Designing a minibinder against restriction endonuclease subunit S

The target is a bacterial restriction endonuclease subunit S, or possibly one domain of it. Its site centres on a strand rich in isoleucine and tyrosine, with helices and loops alongside. Nothing described here has been made or assayed, so all structures and outcomes are predictions.

Target sequence: MIKKRLIYIYIYIRVRELFDIQRGKAIYTKTYCKNHKGEYPVFSADNNKPLAFRDDYDYDGKYLTSSVNGLAGILTIIDGKFSATADRVIFIPKLEDINLHYVKNILEPILRNKIKGRMGLMGKNEFTKLNPRMIENELIPIPFNSYGEPFLEKQFMISNKFNTVENIKKKIYDGLNELLDTEILF

Starting binder, 64 residues: MLFLVVRYDDDDDDDDLRKRFPIELDGGGDEPIYATVYAPDDIDEEEVLEVVAEIVRKVMKLLR

Structure prediction before any mutation:
Amino acid sequence: MIKKRLIYIYIYIRVRELFDIQRGKAIYTKTYCKNHKGEYPVFSADNNKPLAFRDDYDYDGKYLTSSVNGLAGILTIIDGKFSATADRVIFIPKLEDINLHYVKNILEPILRNKIKGRMGLMGKNEFTKLNPRMIENELIPIPFNSYGEPFLEKQFMISNKFNTVENIKKKIYDGLNELLDTEILF
Amino acid sequence: MLFLVVRYDDDDDDDDLRKRFPIELDGGGDEPIYATVYAPDDIDEEEVLEVVAEIVRKVMKLLR
């Protein structure tokens, strides 16, 4: 029956059931990498750039990651051949067909709110350490199709809605900054 | 067991208000599992529950 194939369900699933959270290795220091030079990046606490490069890799593919003591609860997707230090955790998928951007879009606001609830006197731009066990216990609504498979198309559609909202916020932010930075018009 | 319906952008779906069903689910532990079901309005409730039960059973195998 075609109508039964239109049925789908969101099930709230804990992060630890979707991913094994694996900590990187403490051996990967700048000195270690200097003695094992190569082309493969080694990521640490910095979300924007690798700590160093080495001659091998521990991961090959697309992974959701986070620094152990990350500011703002930022989740970073790394794609390629890389390694991580003990200051970064790698989310190793337990299931196929889980969209990492969808998970990032859902999980980051949750983590951000938990960090806000633990912020200092000013209530902004101050962050506390994020316990990896707190991440593991968070619930993510995962859509499943009528065949019992993760519904990738729905994950993609929802992720696109998140990205659209973020783009609008960015346009508003950029417009306000442009107005505030307006120089003499003449 | 309680279901929480999470509706994203009602305007986008153009509204098939889909039935919610309370479902008691056996997770991999003693914790309740929460779910929200979406189905066409004109499918019999018993039929929806049968499909949902089969989906949940398959998902439990995946999560084991």
């Amino acid at each position: 029956m075609i109508k039964k194939r239109l049925i789908y369900i969101y099930i709230y699933i804990r992060v630890r059931e979707l991913f094994d959270i694996q900590r990187g290795k403490a051996i990967y220091t700048k000195t270690y990498c200097k003695n094992h030079k190569g082309e493969y990046p080694v990521f640490s606490a910095d979300n924007n750039k690798p700590l160093a490069f080495r001659d091998d890799y521990d991961y090959d593919g697309k992974y959701l990651t986070s620094s152990v003591n990350g500011l703002a609860g930022i989740l970073t997707i790394i794609d390629g051949k890389f390694s991580a230090t003990a200051d970064r955790v790698i989310f190793i998928p337990k299931l196929e067909d889980i969209n990492l951007h969808y998970v990032k879009n859902i999980l980051e606001p949750i983590l951000r709110n938990k960090i806000k609830g633990r912020m200092g006197l000013m209530g902004k731009n101050e962050f506390t350490k994020l316990n990896p066990r707190m991440i593991e216990n968070e619930l993510i609504p995962i859509p499943f199709n009528s065949y019992g498979e993760p519904f990738l198309e729905k994950q993609f559609m929802i992720s696109n809605k998140f990205n659209t909202v973020e783009n609008i916020k960015k346009k508003i932010y950029d417009g306000l900054n442009e107005l505030l930075d307006t120089e003499i018009l003449f | 067991m309680l279901f929480l319906v999470v509706r994203y952008d009602d305007d986008d779906d153009d509204d098939d208000l889909r039935k919610r069903f309370p479902i008691e689910l056996d997770g991999g532990g003693d914790e309740p599992i929460y779910a929200t079901v979406y189905a066409p309005d004109d499918i019999d409730e018993e039929e929806v529950l049968e499909v949902v039960a089969e989906i949940v059973r398959k998902v439990m195998k995946l999560l084991r």

The binder lays its second strand along the target's strand, with binder Y34, T36 and Y38 forming backbone hydrogen bonds to target Y12, Y10 and Y8, respectively. Side chains alternate direction along a strand, so target I7, I9 and I11 form a greasy face opposite these tyrosines. The binder covers that face with A35 and V37 from its strand, I43 from a loop, and V51, I55 and V59 from its helix. Each mutant is built on the best design so far, called the template, and compared with it.

The first mutant carries D12W and, in comparison to the template, shows about the same predicted affinity. Neither aspartate nor tryptophan makes lasting contact with the target from this loop position, so the large ring apparently finds nothing to bury itself against. The template stays.

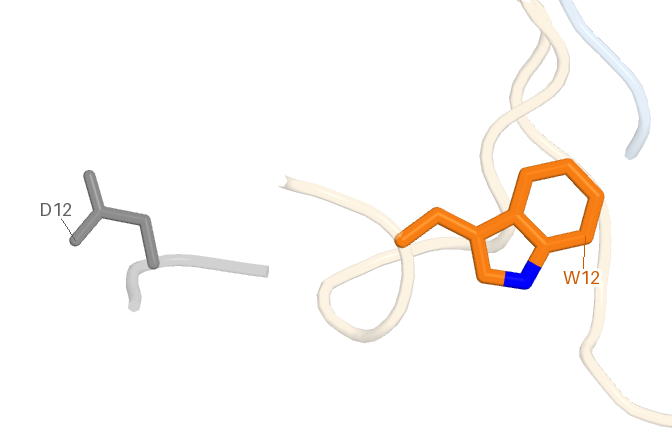
D12W is shown with the old side chain gray and the new one orange; target residues, blue in close-ups, are too distant to appear here. Here and below, any dashes link polar atoms that lie close in one sampled model; the text follows the consensus of the predictions, so the two can differ.

Should E47P be made, recognition of the target is expected to deteriorate. Binder E47 sits in the helix and forms a salt bridge with target K4, whereas the proline touches target I2 in a different binding pose. Proline has neither a charge nor a backbone NH, so the lost bridge and a disturbed helix are both plausible causes. The edit is dropped.

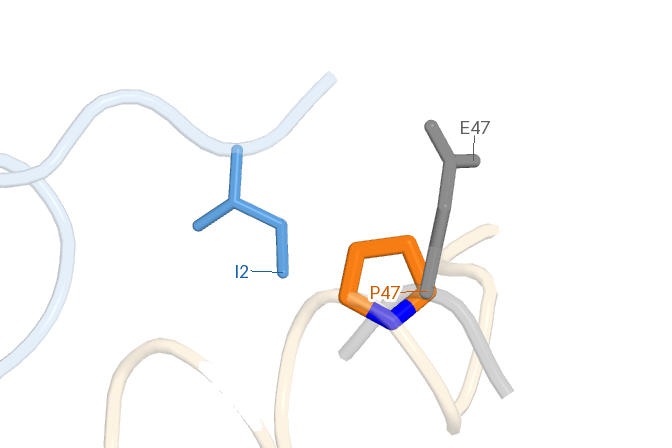
E47P is shown beside target I2.

After D9E, the modelled affinity is essentially the same. The edit lengthens an acidic loop side chain by one carbon, and neither version engages the target steadily. The starting design remains the template.

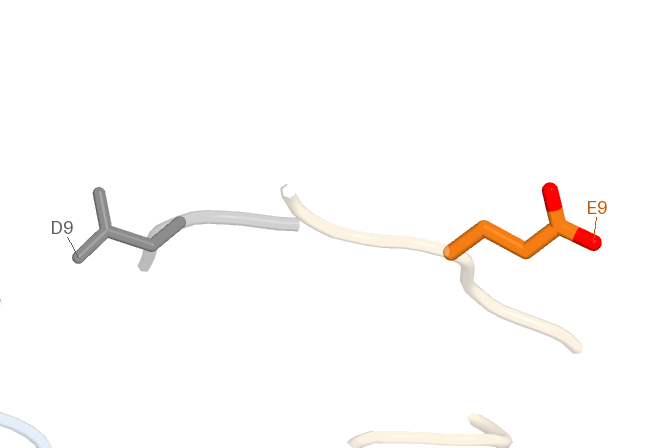
D9E is shown, with no target residue near enough to draw.

If A35F and I55Q are introduced, the predicted verdict for binding is severe impairment. In the template, binder A35 lies against target I9 and I11, while binder I55 meets target I9, S146 and G148. The mutant cannot be placed reliably on the target. Phenylalanine may overfill a small space, and glutamine may put a polar amide against a greasy surface, but their effects cannot be separated. Neither is kept.

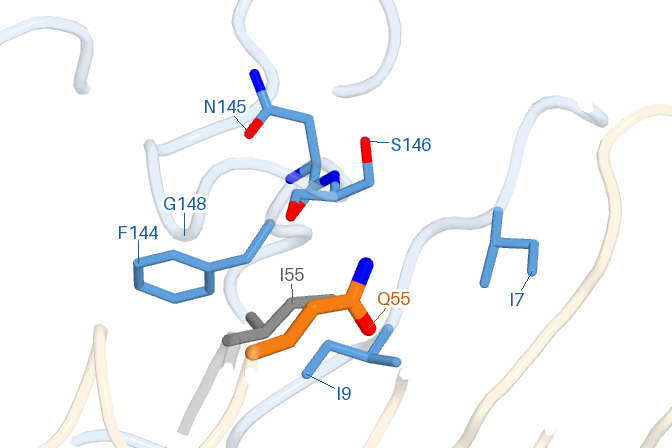
I55Q is shown among target I7, I9, F144, N145, S146 and G148.

The binder carrying T36D shows a gain in computed affinity over the template. This strand position retains its backbone hydrogen bond with target Y10, and the aspartate adds a hydrogen bond to target Y12. A carboxylate is a good partner for a tyrosine hydroxyl, which probably explains why it suits this face of the strand. Binder R18 also comes to rest on target Y8. T36D enters the template.

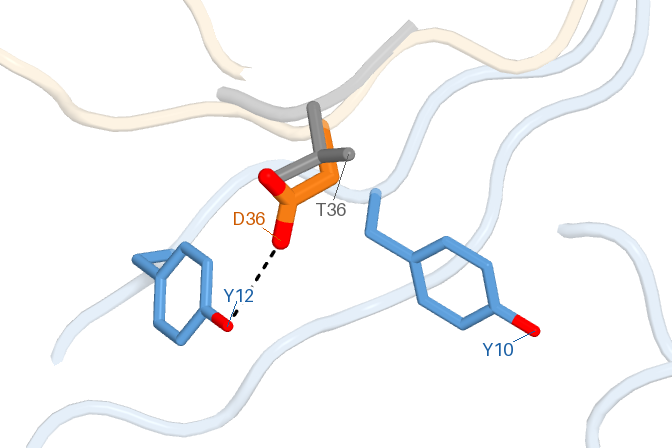
T36D is shown with target Y10 and Y12.

Should D36N and L62E be made together, predicted recognition deteriorates. Asparagine preserves the hydrogen bonds to target Y10 and Y12, and the glutamate in the helix touches target L95 as the leucine does, so the contacts do not explain the loss. A neutral amide may be a weaker acceptor, or a charge may sit poorly beside a leucine. Both edits are discarded.

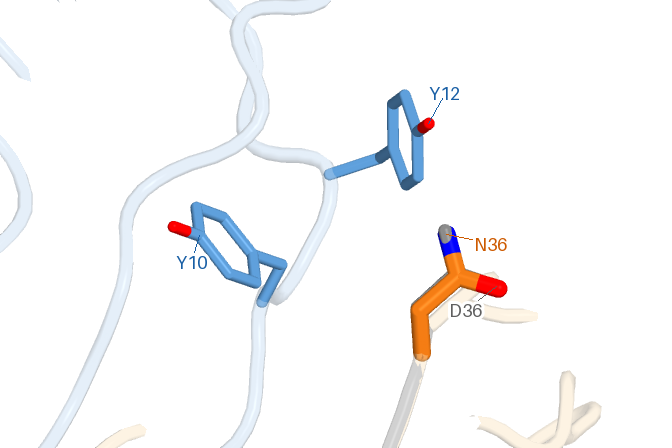
D36N is shown with target Y10 and Y12.

After R18L, the predicted affinity is lower. From the binder's first strand, R18 donates a hydrogen bond to the backbone of target L6 and leans on target L6 and Y8. Leucine keeps no steady contact, presumably because it is shorter and its side chain has no donor. The template retains arginine.

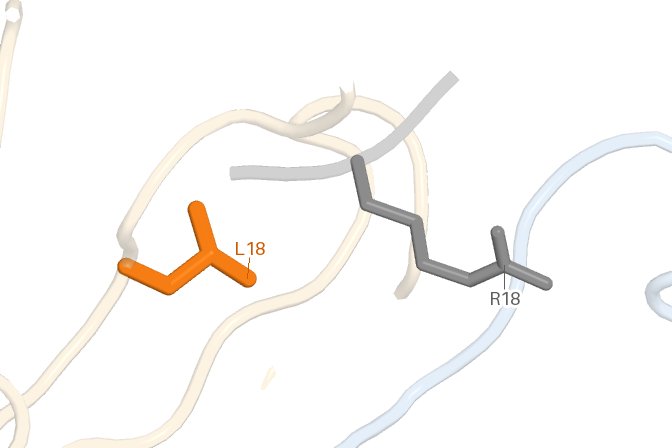
R18L is shown, with no target residue within drawing range.

If V59L and L62A are introduced, binding is expected to be badly impaired. Both positions lie in the helix, where binder V59 fits against target I11 and F144 and binder L62 covers target L95. No dependable arrangement of the complex emerges for the mutant. Leucine may crowd the valine's niche while alanine leaves target L95 uncovered, though either edit could dominate. The template is unchanged.

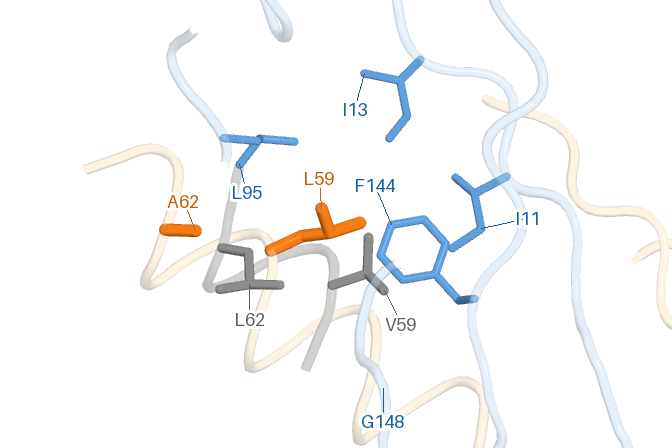
V59L and L62A are shown with target I11, I13, L95, F144 and G148.

In comparison to the template, the binder carrying V52A gains predicted affinity. Valine and alanine alike only graze target I9 from this helix position, so the direct contact offers no explanation. Elsewhere, binder V56 now meets target I11 and binder V59 reaches target G148, while binder D42 lets go of target K3 and binder E47 no longer presses on target K4. Perhaps the smaller side chain, which also favors helices, lets the helix settle differently. V52A is carried forward.

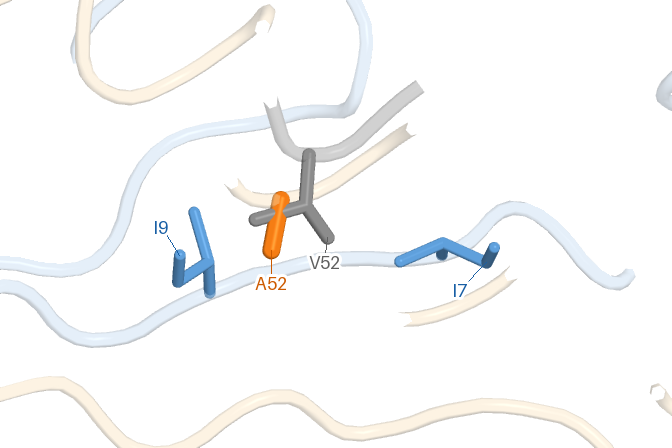
V52A is shown with target I7 and I9.

Should D15Y and V56I be made, modelled recognition continues more or less unaltered. Loop position 15 has no stable contact before or after, while the isoleucine in the helix reaches target I9 as well as I11. Binder D42 regains its salt bridge with target K3 and binder I43 meets target I7, but binder R18 loses its hold on target L6 and Y8. These gains and losses may cancel, and the template stays.

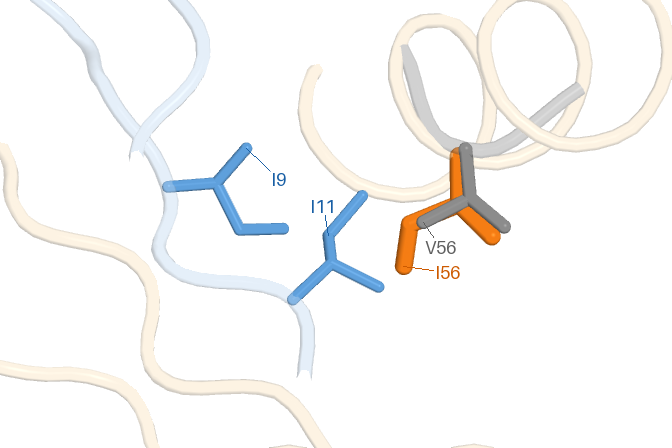
V56I is shown with target I9 and I11.

After I23N and I55Y, the computed affinity is far lower. Binder I23, in the first strand, only brushes target I9, whereas binder I55 sits against target I9 and S146. The mutant's position on the target is too uncertain to read contacts from. Tyrosine may be too bulky, or asparagine may weaken the binder's own hydrophobic packing. Both replacements of I55 accompany large predicted losses, but each comes with a second edit. This pair is dropped.

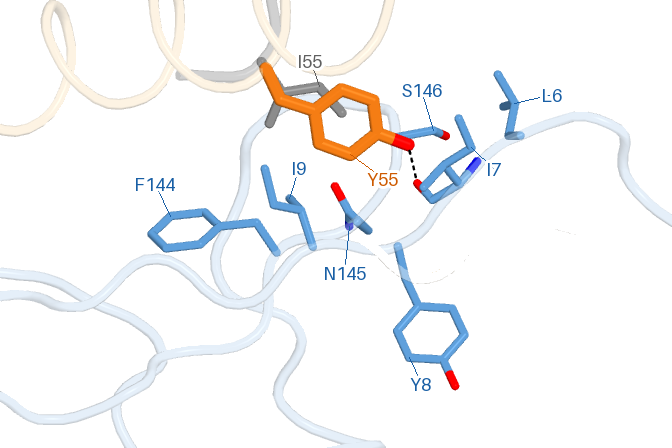
I55Y is shown among target L6, I7, Y8, I9, F144, N145 and S146.

If R18T and V37Y are introduced, the predicted verdict is a large impairment of binding. Threonine, like leucine before it, loses the arginine's contacts with target L6 and Y8. Binder V37 rests on target I9, and the tyrosine reaches target I7 too, but the pose shifts and binder A39 and V51 come away from that same I7. The ring may displace its neighbours, adding to the cost of losing arginine. Neither edit is retained.

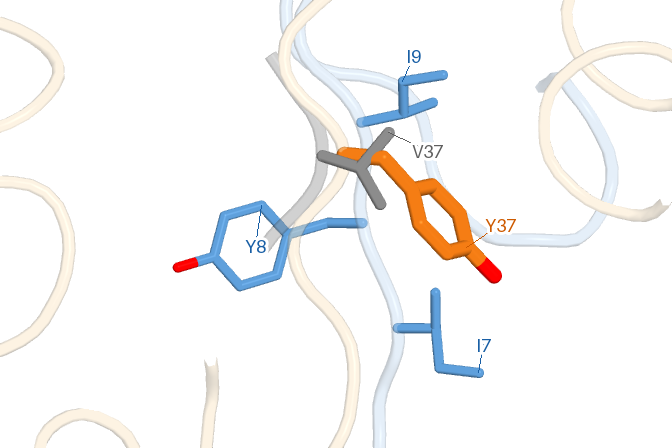
V37Y is shown with target I7, Y8 and I9.

Compared with the template, the binder carrying I43M and R64Q shows a gain in predicted affinity. Binder I43 scarcely reaches target I7 from its loop, whereas the longer, flexible methionine lies against target K3, K4 and I7. Lysines have hydrocarbon stems that can suit such a side chain. Elsewhere, binder L2 meets target I172, binder D10 hydrogen bonds to target Y10, and binder D42 bridges to target K3. Position 64 has no lasting contact in either form, making methionine the likelier contributor, although no mutant isolates it. Both edits join the template.

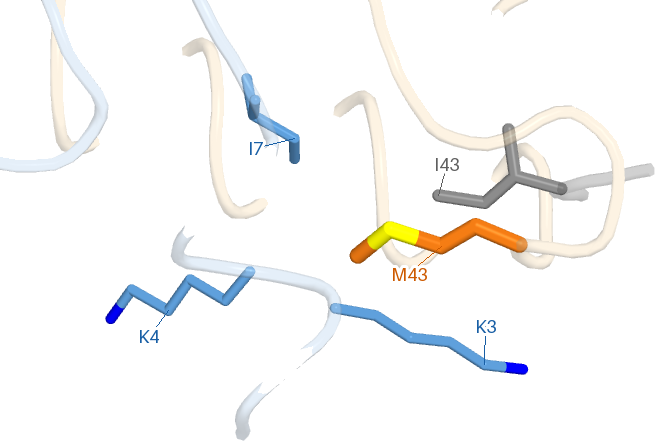
I43M is shown with target K3, K4 and I7.

Should A39L be made, recognition is predicted to deteriorate sharply. Binder A39, in the second strand, tucks its methyl group against target I7, and with leucine there the complex has no trustworthy pose. This edit comes alone, so the loss belongs to it. The space probably fits only a small side chain, however hydrophobic a larger one may be. Alanine stays.

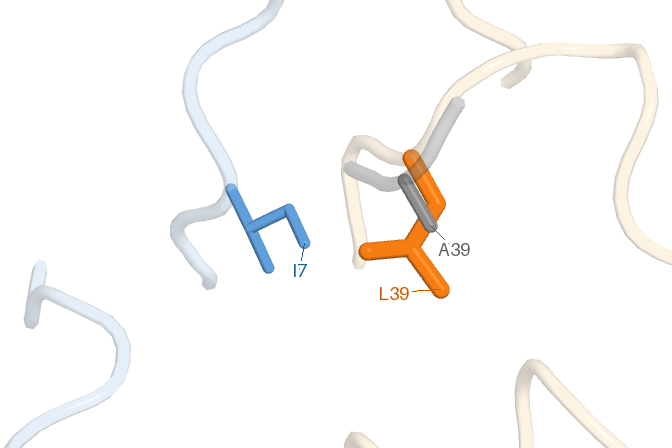
A39L is shown beside target I7.

After Y38E, the modelled affinity is lower. Binder Y38 lays its ring against target Y8 and Y10. Glutamate keeps the backbone pairing and the contact with target Y8, but trades packing against target Y10 for a hydrogen bond. Binder R20 and D36 gain contact with the target's tyrosines, while binder L2, L4 and Y8 part from target I172, K169 and F162, respectively. The polar bond seems a poor substitute for the ring, and the edit is dropped.

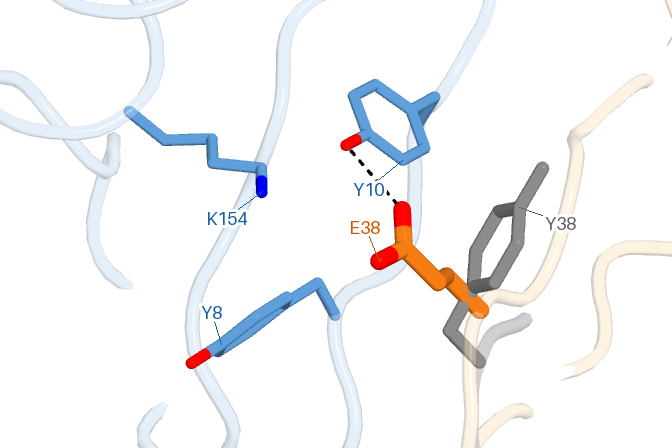
Y38E is shown with target Y8, Y10 and K154.

If Y38V and D42Y are introduced, the expected verdict for binding is impairment. Valine maintains the backbone pairing and still touches target Y8 and Y10, though it has less surface to offer. Tyrosine at loop position 42 forfeits the salt bridge with target K3 and finds no steady replacement. Binder R18 also slips off target Y8, and contacts near the binder's N terminus rearrange. Either the missing ring or the missing charge could be responsible, and neither edit is kept.

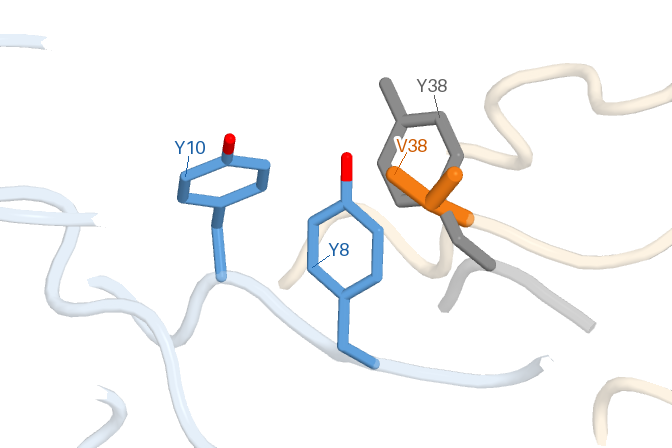
Y38V is shown with target Y8 and Y10.

The best design overall carries T36D, I43M, V52A and R64Q, and is predicted to bind far better than the starting binder. Its sequence is: MLFLVVRYDDDDDDDDLRKRFPIELDGGGDEPIYADVYAPDDMDEEEVLEVAAEIVRKVMKLLQ

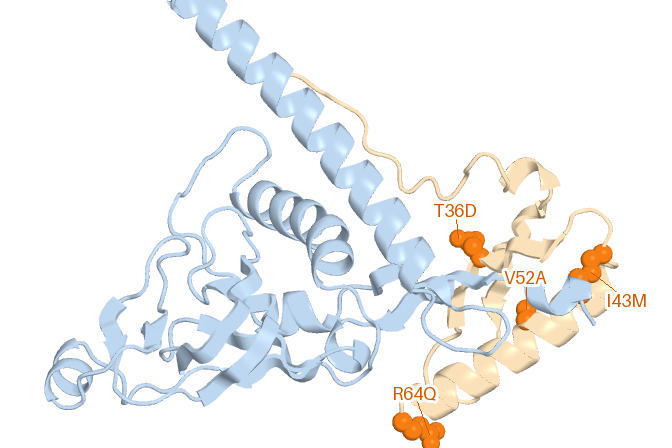
The final complex is shown with the target pale blue, the binder pale orange, and side chains that differ from the start as orange spheres.

The predictions favor a binder that pairs its strand, through positions 34, 36 and 38, with target Y12, Y10 and Y8, and gives each face of the target's strand suitable chemistry. On the tyrosine face they favor aspartate at binder position 36, an aromatic ring at 38, and a long hydrogen bond donor such as arginine at 18. At the ends of the site, the best design keeps binder E31 and D42 opposite target R14 and K3.

On the isoleucine face, the predictions favor closely fitted nonpolar side chains: alanine at binder positions 35, 39 and 52, valine at 37 and 59, isoleucine at 55, leucine at 62 and probably methionine at 43. The evidence is cleanest for 39 and 52, since the others change only in pairs. The changes to avoid are added bulk at 35, 37, 39, 55 or 59, polar groups against the target's greasy surface, and proline at helix position 47.